Researcher: The target is the MmcQ/YjbR family DNA-binding protein from Agromyces seonyuensis: MTMSAAEQFDLLADLLRADPDLDVDRRDSSLVVGERAFAHLDGTALVVLLPESRAVDLIDRDIAKPAAGDAPDGAHWVSIDDTSDWNELANEAHTFARGRLPGRES

The starting nanobody, numbered sequentially along its chain, is: QVQLVESGGGLVQAGGSLRLSCVVSGSLSSFRIPGWYRQAPGKQRELVAAIDGGGSTFYVDSVKGRFTISKDNAKKTVYLQMNSLKPEDTADYFCNLGRRRNDANEVWGQGTQVTVSS

A model of the two together, with the target as the first chain:
């Protein structure tokens, strides 16, 4: 049986929250770290926040699509339809968001 | 089988505007992420703006607020409205219709030159 996008998102959220060191919390269809949203489900696509250079690369390679939303300068929301890409890209977005938390900026 | 023709480039003074067009011989709606790219001398071709089938848009920060991408599926045309042009925008501009993830075949047109004088 093929899992729905909602079920795939539930599994992704559960896996991220199972590791307490990641400090991931879930708010409805959004995932946050340190109160900063880094991913959410929009219809059947995962929307993630990534640095501009990564967002450009993913769009150019047809892995991601543009997504709406306010983002900090140098960051962009992008939409990922293919659930096989969700784990990798959600972890990238988590790392990016975590690096912007106070006391973790490099 | 798919061909792209860019037009609308030219010489314009800083602060000016241009509207680029990309006419497609083929179904525009069958391509995933139409986009505009630019290539300055000695640099790699870089994405500037993209639009998906649902109309969601992407802009690199250097053009956000100044450039607007749009499409007209009936005319098989993708547009780039460029306002508040700067000398840094000088480049050859190319449209691309995106490729399916596993399709190595890319289609590029000849491009249209935009030159912004100070």
């Amino acid at each position: 049986m093929t899992m729905s996008a909602a079920e795939q998102f539930d599994l992704l959220a559960d896996l991220l929250r199972a590791d307490p060191d990641l400090d991931v919390d879930r708010r409805d269809s959004s995932l946050v770290v340190g109160e900063r949203a880094f991913a959410h489900l929009d219809g059947t696509a995962l929307v993630v926040l990534l640095p501009e250079s990564r967002a450009v690369d993913l769009i150019d390679r047809d892995i991601a699509k543009p997504a709406a939303g306010d983002a900090p300068d140098g960051a962009h929301w992008v939409s990922i339809d293919d659930t096989s890409d969700w784990n990798e890209l959600a972890n990238e977005a988590h790392t990016f968001a975590r690096g912007r938390l106070p006391g973790r900026e490099s | 089988q798919v061909q792209l023709v860019e037009s609308g480039g030219g010489l314009v003074q800083a602060g000016g505007s241009l509207r680029l067009s990309c006419v497609v011989s083929g179904s525009l709606s069958s391509f995933r992420i139409p986009g505009w790219y630019r290539q300055a001398p000695g640099k790699q071709r870089e994405l500037v703006a993209a639009i998906d089938g649902g109309g969601s848009t992407f802009y690199v920060d250097s053009v956000k607020g100044r450039f607007t991408i749009s499409k007209d599926n009936a005319k098989k045309t993708v547009y780039l409205q460029m306002n508040s042009l700067k000398p840094e925008d000088t480049a050859d501009y190319f449209c691309n219709l995106g490729r399916r993830r596993n399709d190595a075949n890319e289609v590029w047109g000849q491009g249209t030159q935009v030159t912004v004088s100070s």

Modeller: All structures and outcomes here are computed predictions, with no measurement behind them.

Researcher: The first mutant is S56K+R99E. The binder's S56, in CDR2, rests on target P66, and its R99, in CDR3, grazes target D60 and D62. Is the pair expected to enhance or reduce affinity?

Modeller: It is expected to reduce it, so the starting design remains the template. The mutant has no reliable placement on the target. Lysine may suit the proline poorly, or glutamate may be repelled by the aspartates; the pair cannot tell us which.

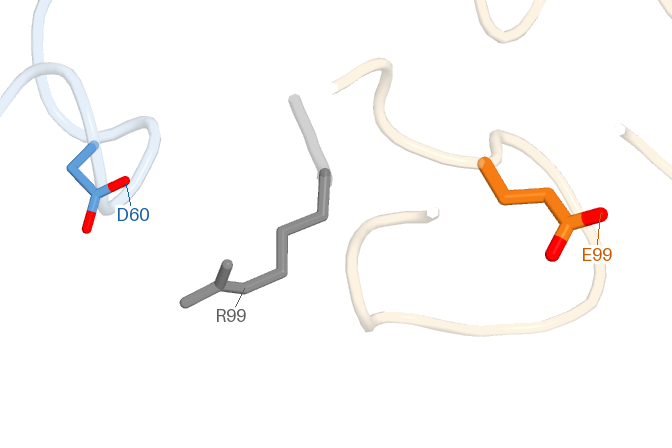
R99E near target D60, overlaid on the template's pose, with the old side chain gray, the new one orange and target residues blue. Each close-up shows one of several predicted models, with close polar atoms joined by dashes; the description keeps to bonds found in a majority of the models.

Researcher: In CDR1, binder I33 lies against target I59 and K65, while S56 meets P66. How does I33Y+S56E fare against the template?

Modeller: It fares worse in the prediction, with no convincing pose. An oversized ring at 33 or a charge beside P66 could each be responsible.

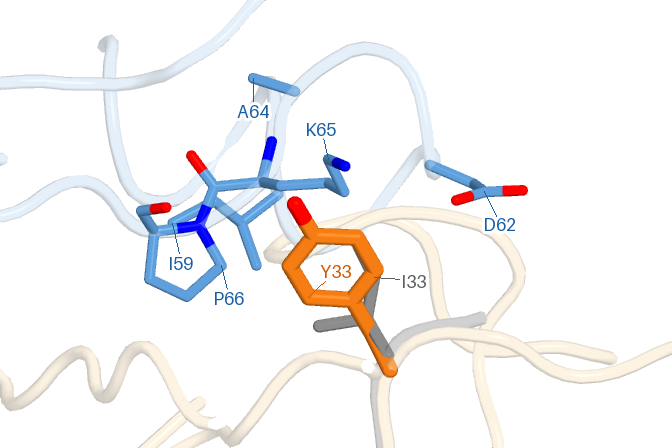
I33Y overlaid on the template's pose, near target I59, D62 and K65.

Researcher: Binder F58, in CDR2, nestles among target A55, V56, I59, P66 and H76. If F58I were the only difference, would binding stay the same?

Modeller: No, it is predicted to decrease, and the pose becomes uncertain. Isoleucine is still hydrophobic, but probably cannot span this patch as a flat ring does.

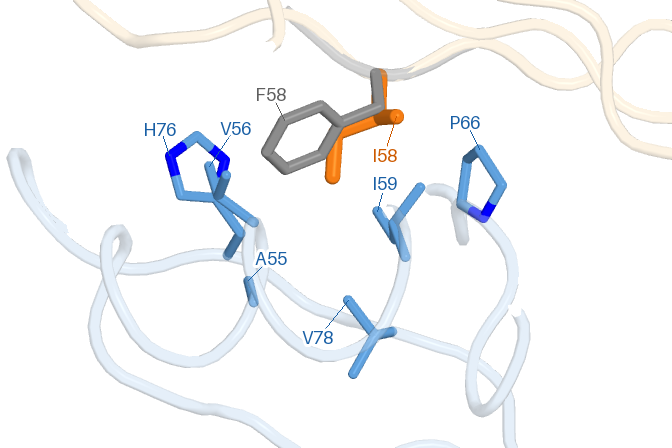
F58I overlaid on the template's pose, among target A55, V56, I59, P66 and H76.

Researcher: Consider Y59S+G98K. Binder Y59, in CDR2, only brushes target E52 and H76, and G98, in CDR3, has no stable contact. Does this raise, lower or preserve binding?

Modeller: It raises predicted binding, and this mutant becomes the template. S59 brushes the same residues and K98 now lies against target D60, though F58 loses touch with A55. A positive side chain by an aspartate is a plausible gain, but neither edit appears alone.

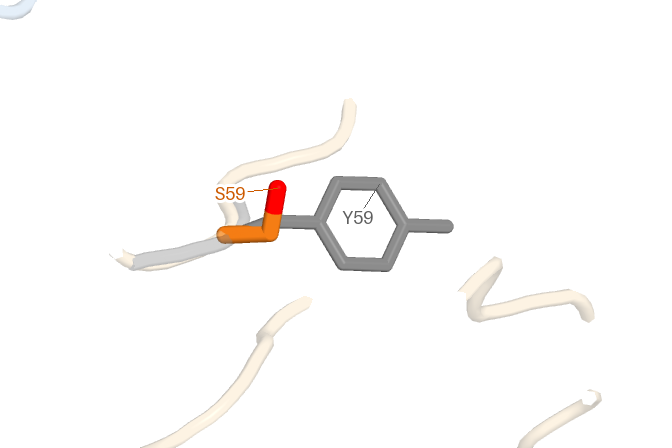
Y59S, with no target residue close enough to draw.

Researcher: Binder F58 still covers target V56, I59, P66 and H76. Does F58S bind more tightly than the new template?

Modeller: No, modelled binding is far weaker, with no dependable pose. A small polar side chain would leave that largely hydrophobic patch uncovered. Together with F58I, this suggests the ring itself matters.

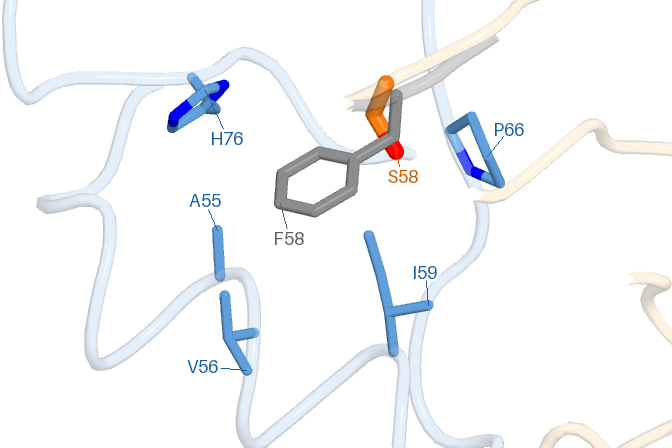
F58S overlaid on the template's pose, facing target V56, I59, P66 and H76.

Researcher: Binder S59 lightly touches target E52 and H76, and R100, in CDR3, lightly touches D62. Is S59G+R100Y expected to enhance or reduce affinity?

Modeller: It is expected to reduce it sharply, and the binder finds no settled position. Glycine may loosen the strand next to F58, while tyrosine removes a positive charge near an acidic surface. Either could contribute.

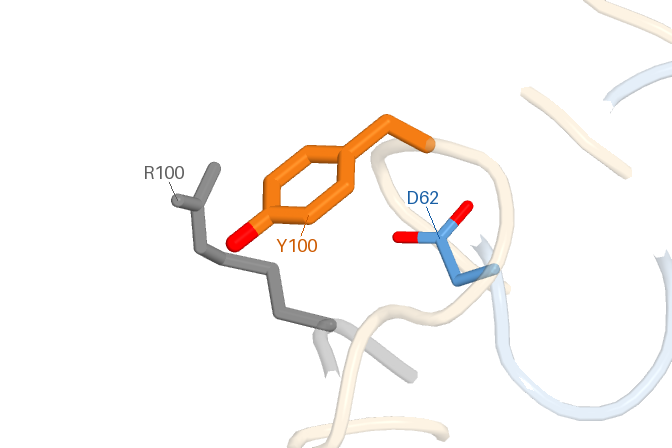
R100Y overlaid on the template's pose, beside target D62.

Researcher: Binder S56 now sits against target P66 and A67, and D103, in CDR3, makes no lasting contact. How does S56I+D103G compare with the template?

Modeller: It is predicted to fare better, and both edits are carried forward. I56 meets the same two residues, and G103 has no lasting contact either. Isoleucine might suit the nonpolar loop, or losing an aspartate might ease repulsion from the target's acidic residues.

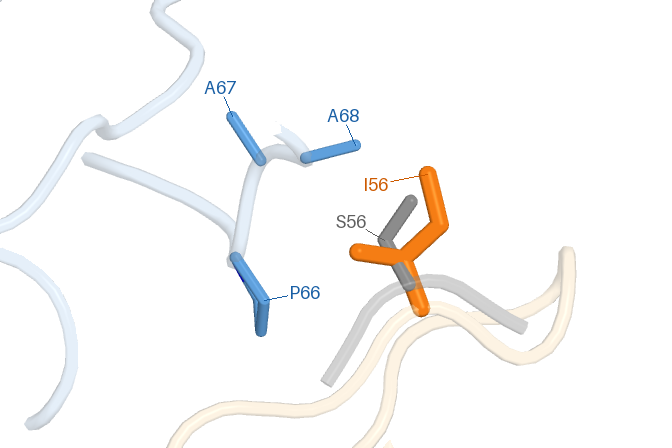
S56I beside target P66, A67 and A68.

Researcher: Binder A50, in CDR2, just reaches target I59 and P66. With A50G as the only difference, would binding stay the same?

Modeller: No, computed binding falls steeply and the pose is unreliable. Such faint contacts hardly explain that. The methyl group may support the packing around F58, or glycine may make the strand too flexible.

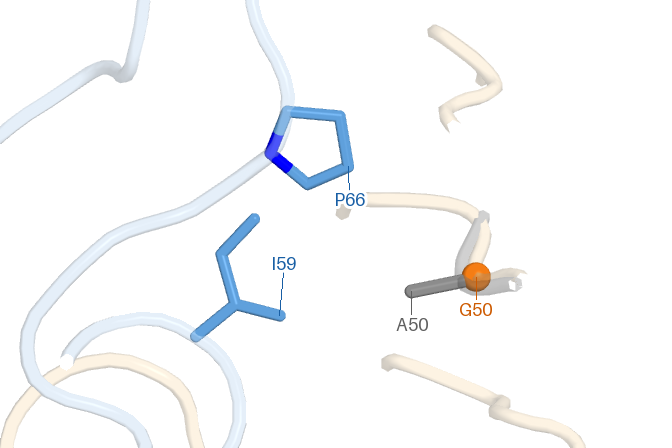
A50G overlaid on the template's pose, near target I59 and P66.

Researcher: Consider R32N+T57P. Binder R32, in CDR1, leans on target D62 and forms a salt bridge with it, while T57, in CDR2, skims P66. Is binding raised, lowered or preserved?

Modeller: It is predicted to be much lower, without a credible pose. Asparagine cannot form the salt bridge, and proline could distort the backbone just before F58. The blame cannot be divided between them.

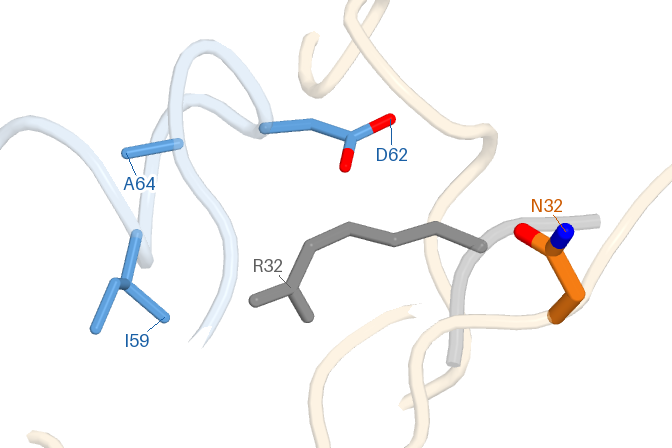
R32N overlaid on the template's pose, near target I59, D62 and A64.

Researcher: Binder R100 makes only glancing contact with target D62. Does R100N bind more tightly than the template?

Modeller: No, predicted binding is far weaker, and no clear pose emerges. So R100 matters more than its contact suggests, perhaps through longer-range attraction to the aspartates or by shaping CDR3. Losing it could also account for the S59G+R100Y result.

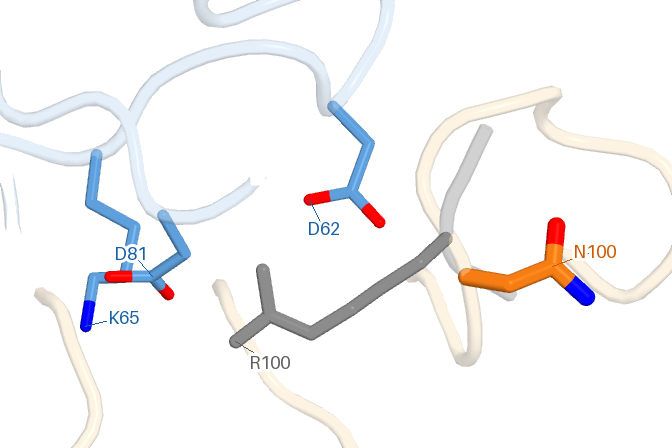
R100N overlaid on the template's pose, near target D62, K65 and D81.

Researcher: Binder R32 pairs with target D62, and I56 rests on P66 and A67. Is R32L+I56F expected to enhance or reduce affinity?

Modeller: It is expected to reduce it greatly, leaving the placement uncertain. Both mutants lacking R32 fare badly, which fits an important salt bridge. Each has a second edit, though, and here phenylalanine might crowd the target loop.

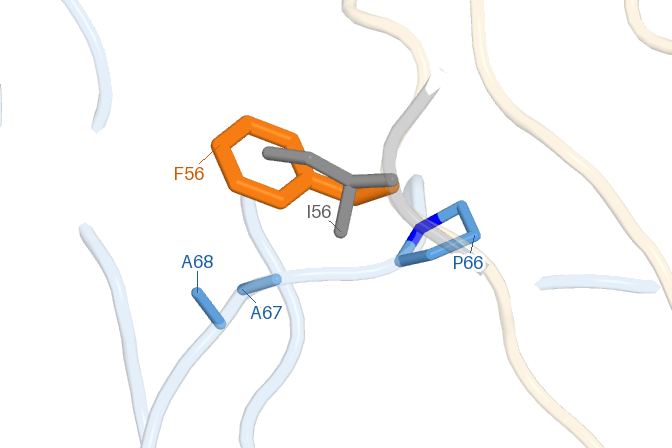
I56F overlaid on the template's pose, beside target P66, A67 and A68.

Researcher: In the current template, binder I33 presses against target K65. How does I33T fare?

Modeller: It fares better in the prediction and becomes the template. T33 makes only light contact with target D62, K65 and P66. Threonine keeps the branched shape but is smaller and more polar, which may suit these charged neighbours.

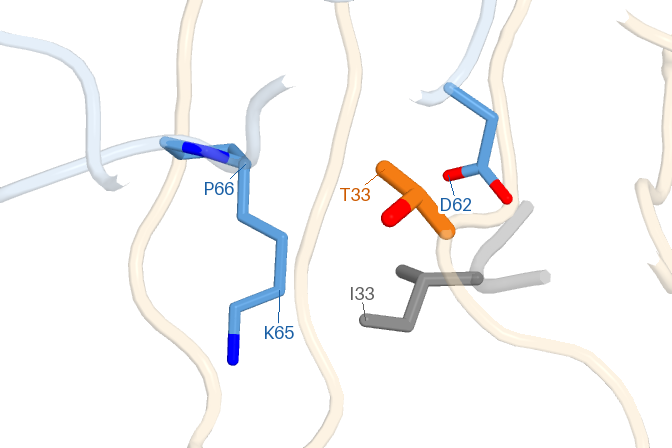
I33T near target D62, K65 and P66.

Researcher: Binder R99 now has no persistent contact with the target. If R99E were the only difference, would binding stay the same?

Modeller: No, it is predicted to increase, so E99 is kept. It has no persistent contact either. Around target D60, binder Y37 loses its packing, K98 loses a hydrogen bond to the backbone, and the like-charged E106 comes close. None of that explains a gain; the effect may lie within the arginine-rich CDR3. It also casts suspicion on the lysine in S56K+R99E, although the template has changed since then.

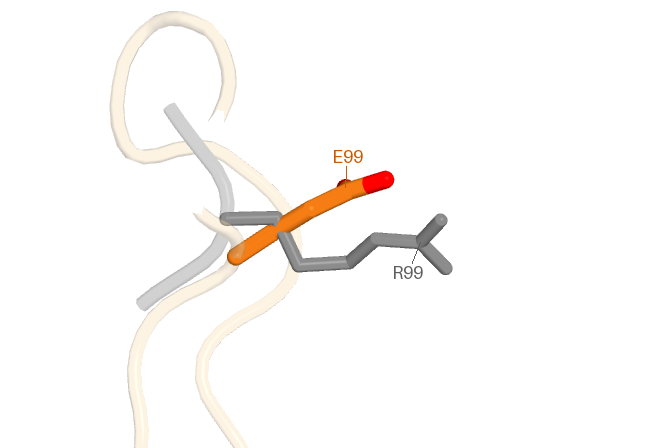
R99E, with no target residue near enough to be shown.

Researcher: Consider P34M. Binder P34, in CDR1, has no regular contact with the target. Does the edit raise, lower or preserve binding?

Modeller: It raises modelled binding and joins the template. M34 also stays off the target, but other binder residues shift. R32 gains a salt bridge with target D81, T33 settles on K65, and the backbone of N102 hydrogen-bonds to D62, while T33 and D52 lose their packing against P66. Replacing the rigid proline probably lets the loops sit differently.

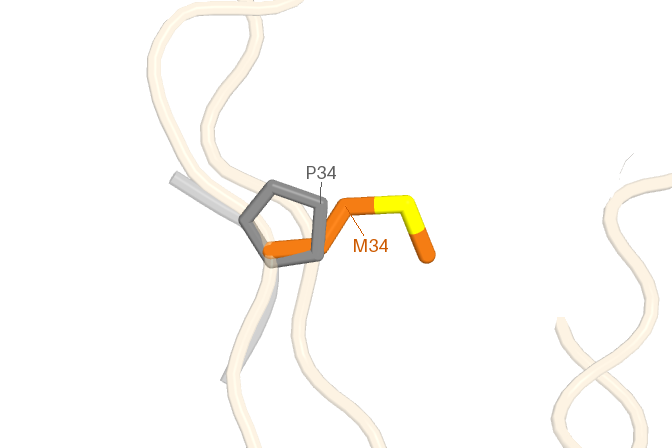
P34M, with no target residue within drawing range.

Researcher: Binder T33 now rests on target K65. Does T33W bind more tightly than the template?

Modeller: No, it is predicted to be far weaker, despite new contacts. W33 lies against target I59 and hydrogen-bonds to D62, and binder I56 reaches A68. However, F58 loses its regained contact with A55, K98 leaves D60, and N102 loses its bond to D62. The large ring seems to displace its neighbours, and tyrosine may have a similar problem in I33Y+S56E.

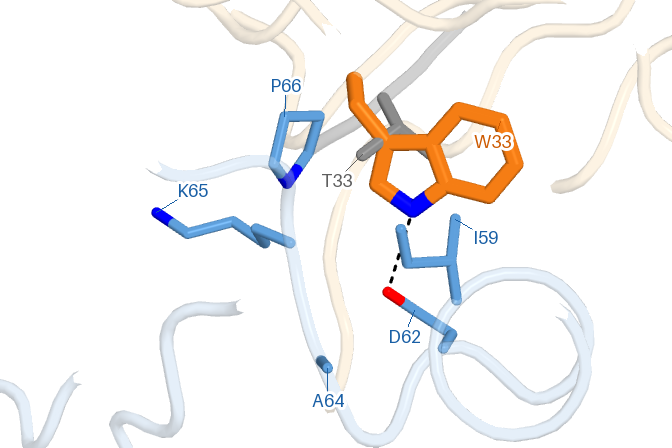
T33W among target I59, D62, K65 and P66.

Researcher: The backbone of binder G103 now hydrogen-bonds to target D62. Is G103L expected to enhance or reduce affinity?

Modeller: It is expected to do neither, so G103 stays. L103 lies against target R61 and D62, and that packing may simply offset the missing hydrogen bond. Glycine's flexibility does not appear essential here.

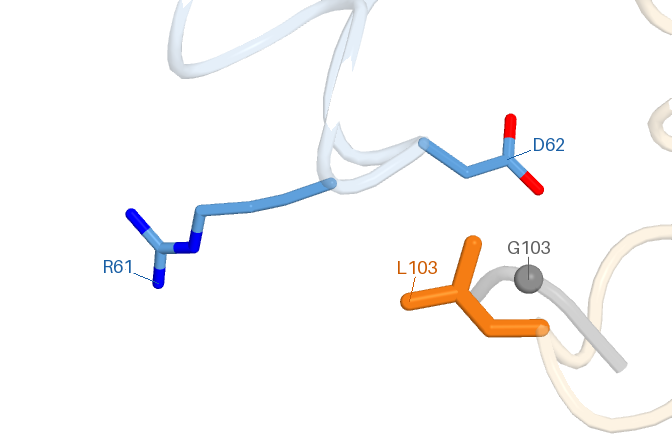
G103L beside target R61 and D62.

Researcher: Binder E106, in CDR3, holds no steady contact in this template. How does E106Q compare?

Modeller: It is predicted to fare about equally, and the template is unchanged. Q106 just grazes target D60. Removing a negative charge near an aspartate might seem helpful, but this position is probably too peripheral to matter.

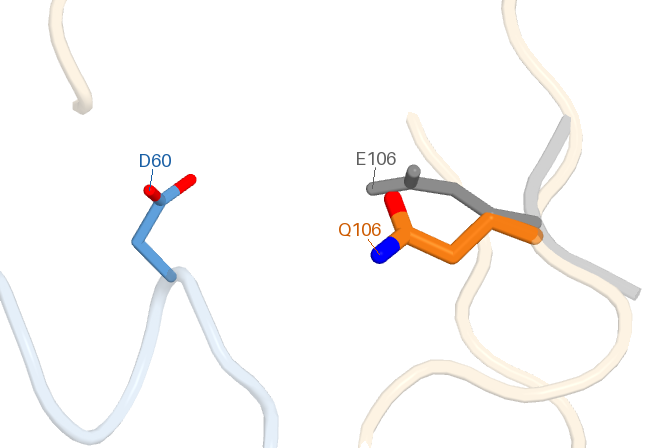
E106Q near target D60.

Researcher: Binder I56 lies against target P66 and A67. With I56L as the only difference, would binding stay the same?

Modeller: Yes, predicted binding is about the same, and I56 is retained. Leucine covers the same residues, although binder D61 loses a hydrogen bond to target H76. The branching of the side chain seems unimportant.

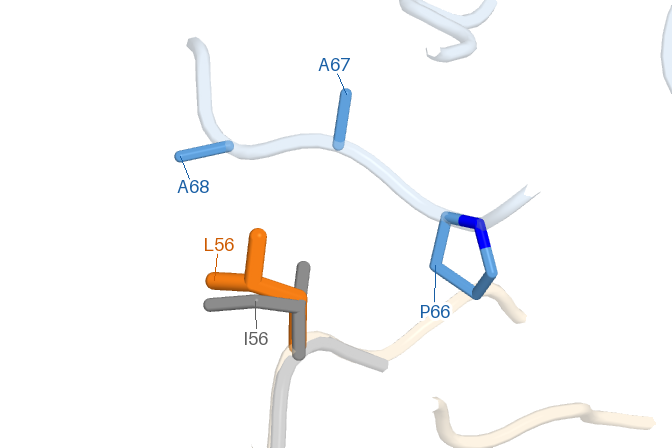
I56L beside target P66, A67 and A68.

Researcher: Consider I56S, which returns that position, facing target P66 and A67, to its starting residue. Does it raise, lower or preserve binding?

Modeller: It preserves computed binding, so the template stands. Serine touches the same pair, and binder D52 gains contact with target K65. Hydrophobic bulk apparently adds little here, which points to D103G as the likelier source of the gain in S56I+D103G. Since leucine also serves at 103, removing the aspartate may be what counts.

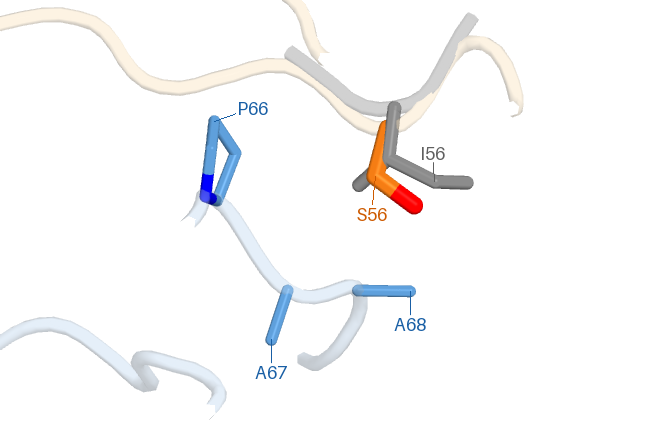
I56S next to target P66, A67 and A68.

Researcher: Which design is best overall?

Modeller: The template carrying I33T+P34M+S56I+Y59S+G98K+R99E+D103G. It is predicted to bind far better than the start, with a confidently modelled interface. Its sequence is: QVQLVESGGGLVQAGGSLRLSCVVSGSLSSFRTMGWYRQAPGKQRELVAAIDGGGITFSVDSVKGRFTISKDNAKKTVYLQMNSLKPEDTADYFCNLKERRNGANEVWGQGTQVTVSS

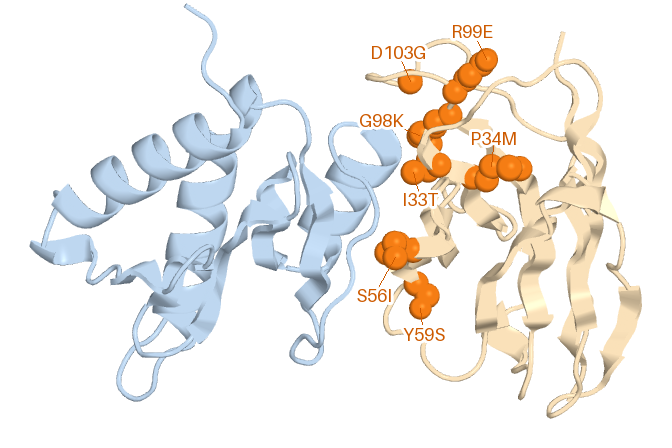
The final complex, with the target pale blue, the binder pale orange and side chains that differ from the start as orange spheres.

Researcher: What does this target want from a binder?

Modeller: The predictions favor hydrophobic cover for one patch and positive charge beside another. Binder F58 supplies an aromatic ring over target A55, V56, I59, P66 and H76, with framework L47 alongside on V56 and I59 and A50 nearby. At the acidic patch, binder R32 bridges target D62 and D81, R101 pairs with D81, and K98 lies against D60 and D62. R100 is favored too, despite little direct contact.

The backbones of binder N102 and G103 add hydrogen bonds to target D62. In the framework, Y37 bonds to target D60, V60 meets E52, and D61 bonds to E52, G74 and H76, though no mutant probes these three positions.

The predictions also favor a small polar residue at binder position 33, methionine over proline at 34, and probably an uncharged residue at 103, while 56 accepts serine, isoleucine or leucine. They argue against replacing F58 or R100, glycine at 50, a bulky ring at 33 and, less certainly, losing R32. Positive charge is not favored everywhere: at 99, which makes no steady contact with the target, glutamate is predicted to do better than arginine.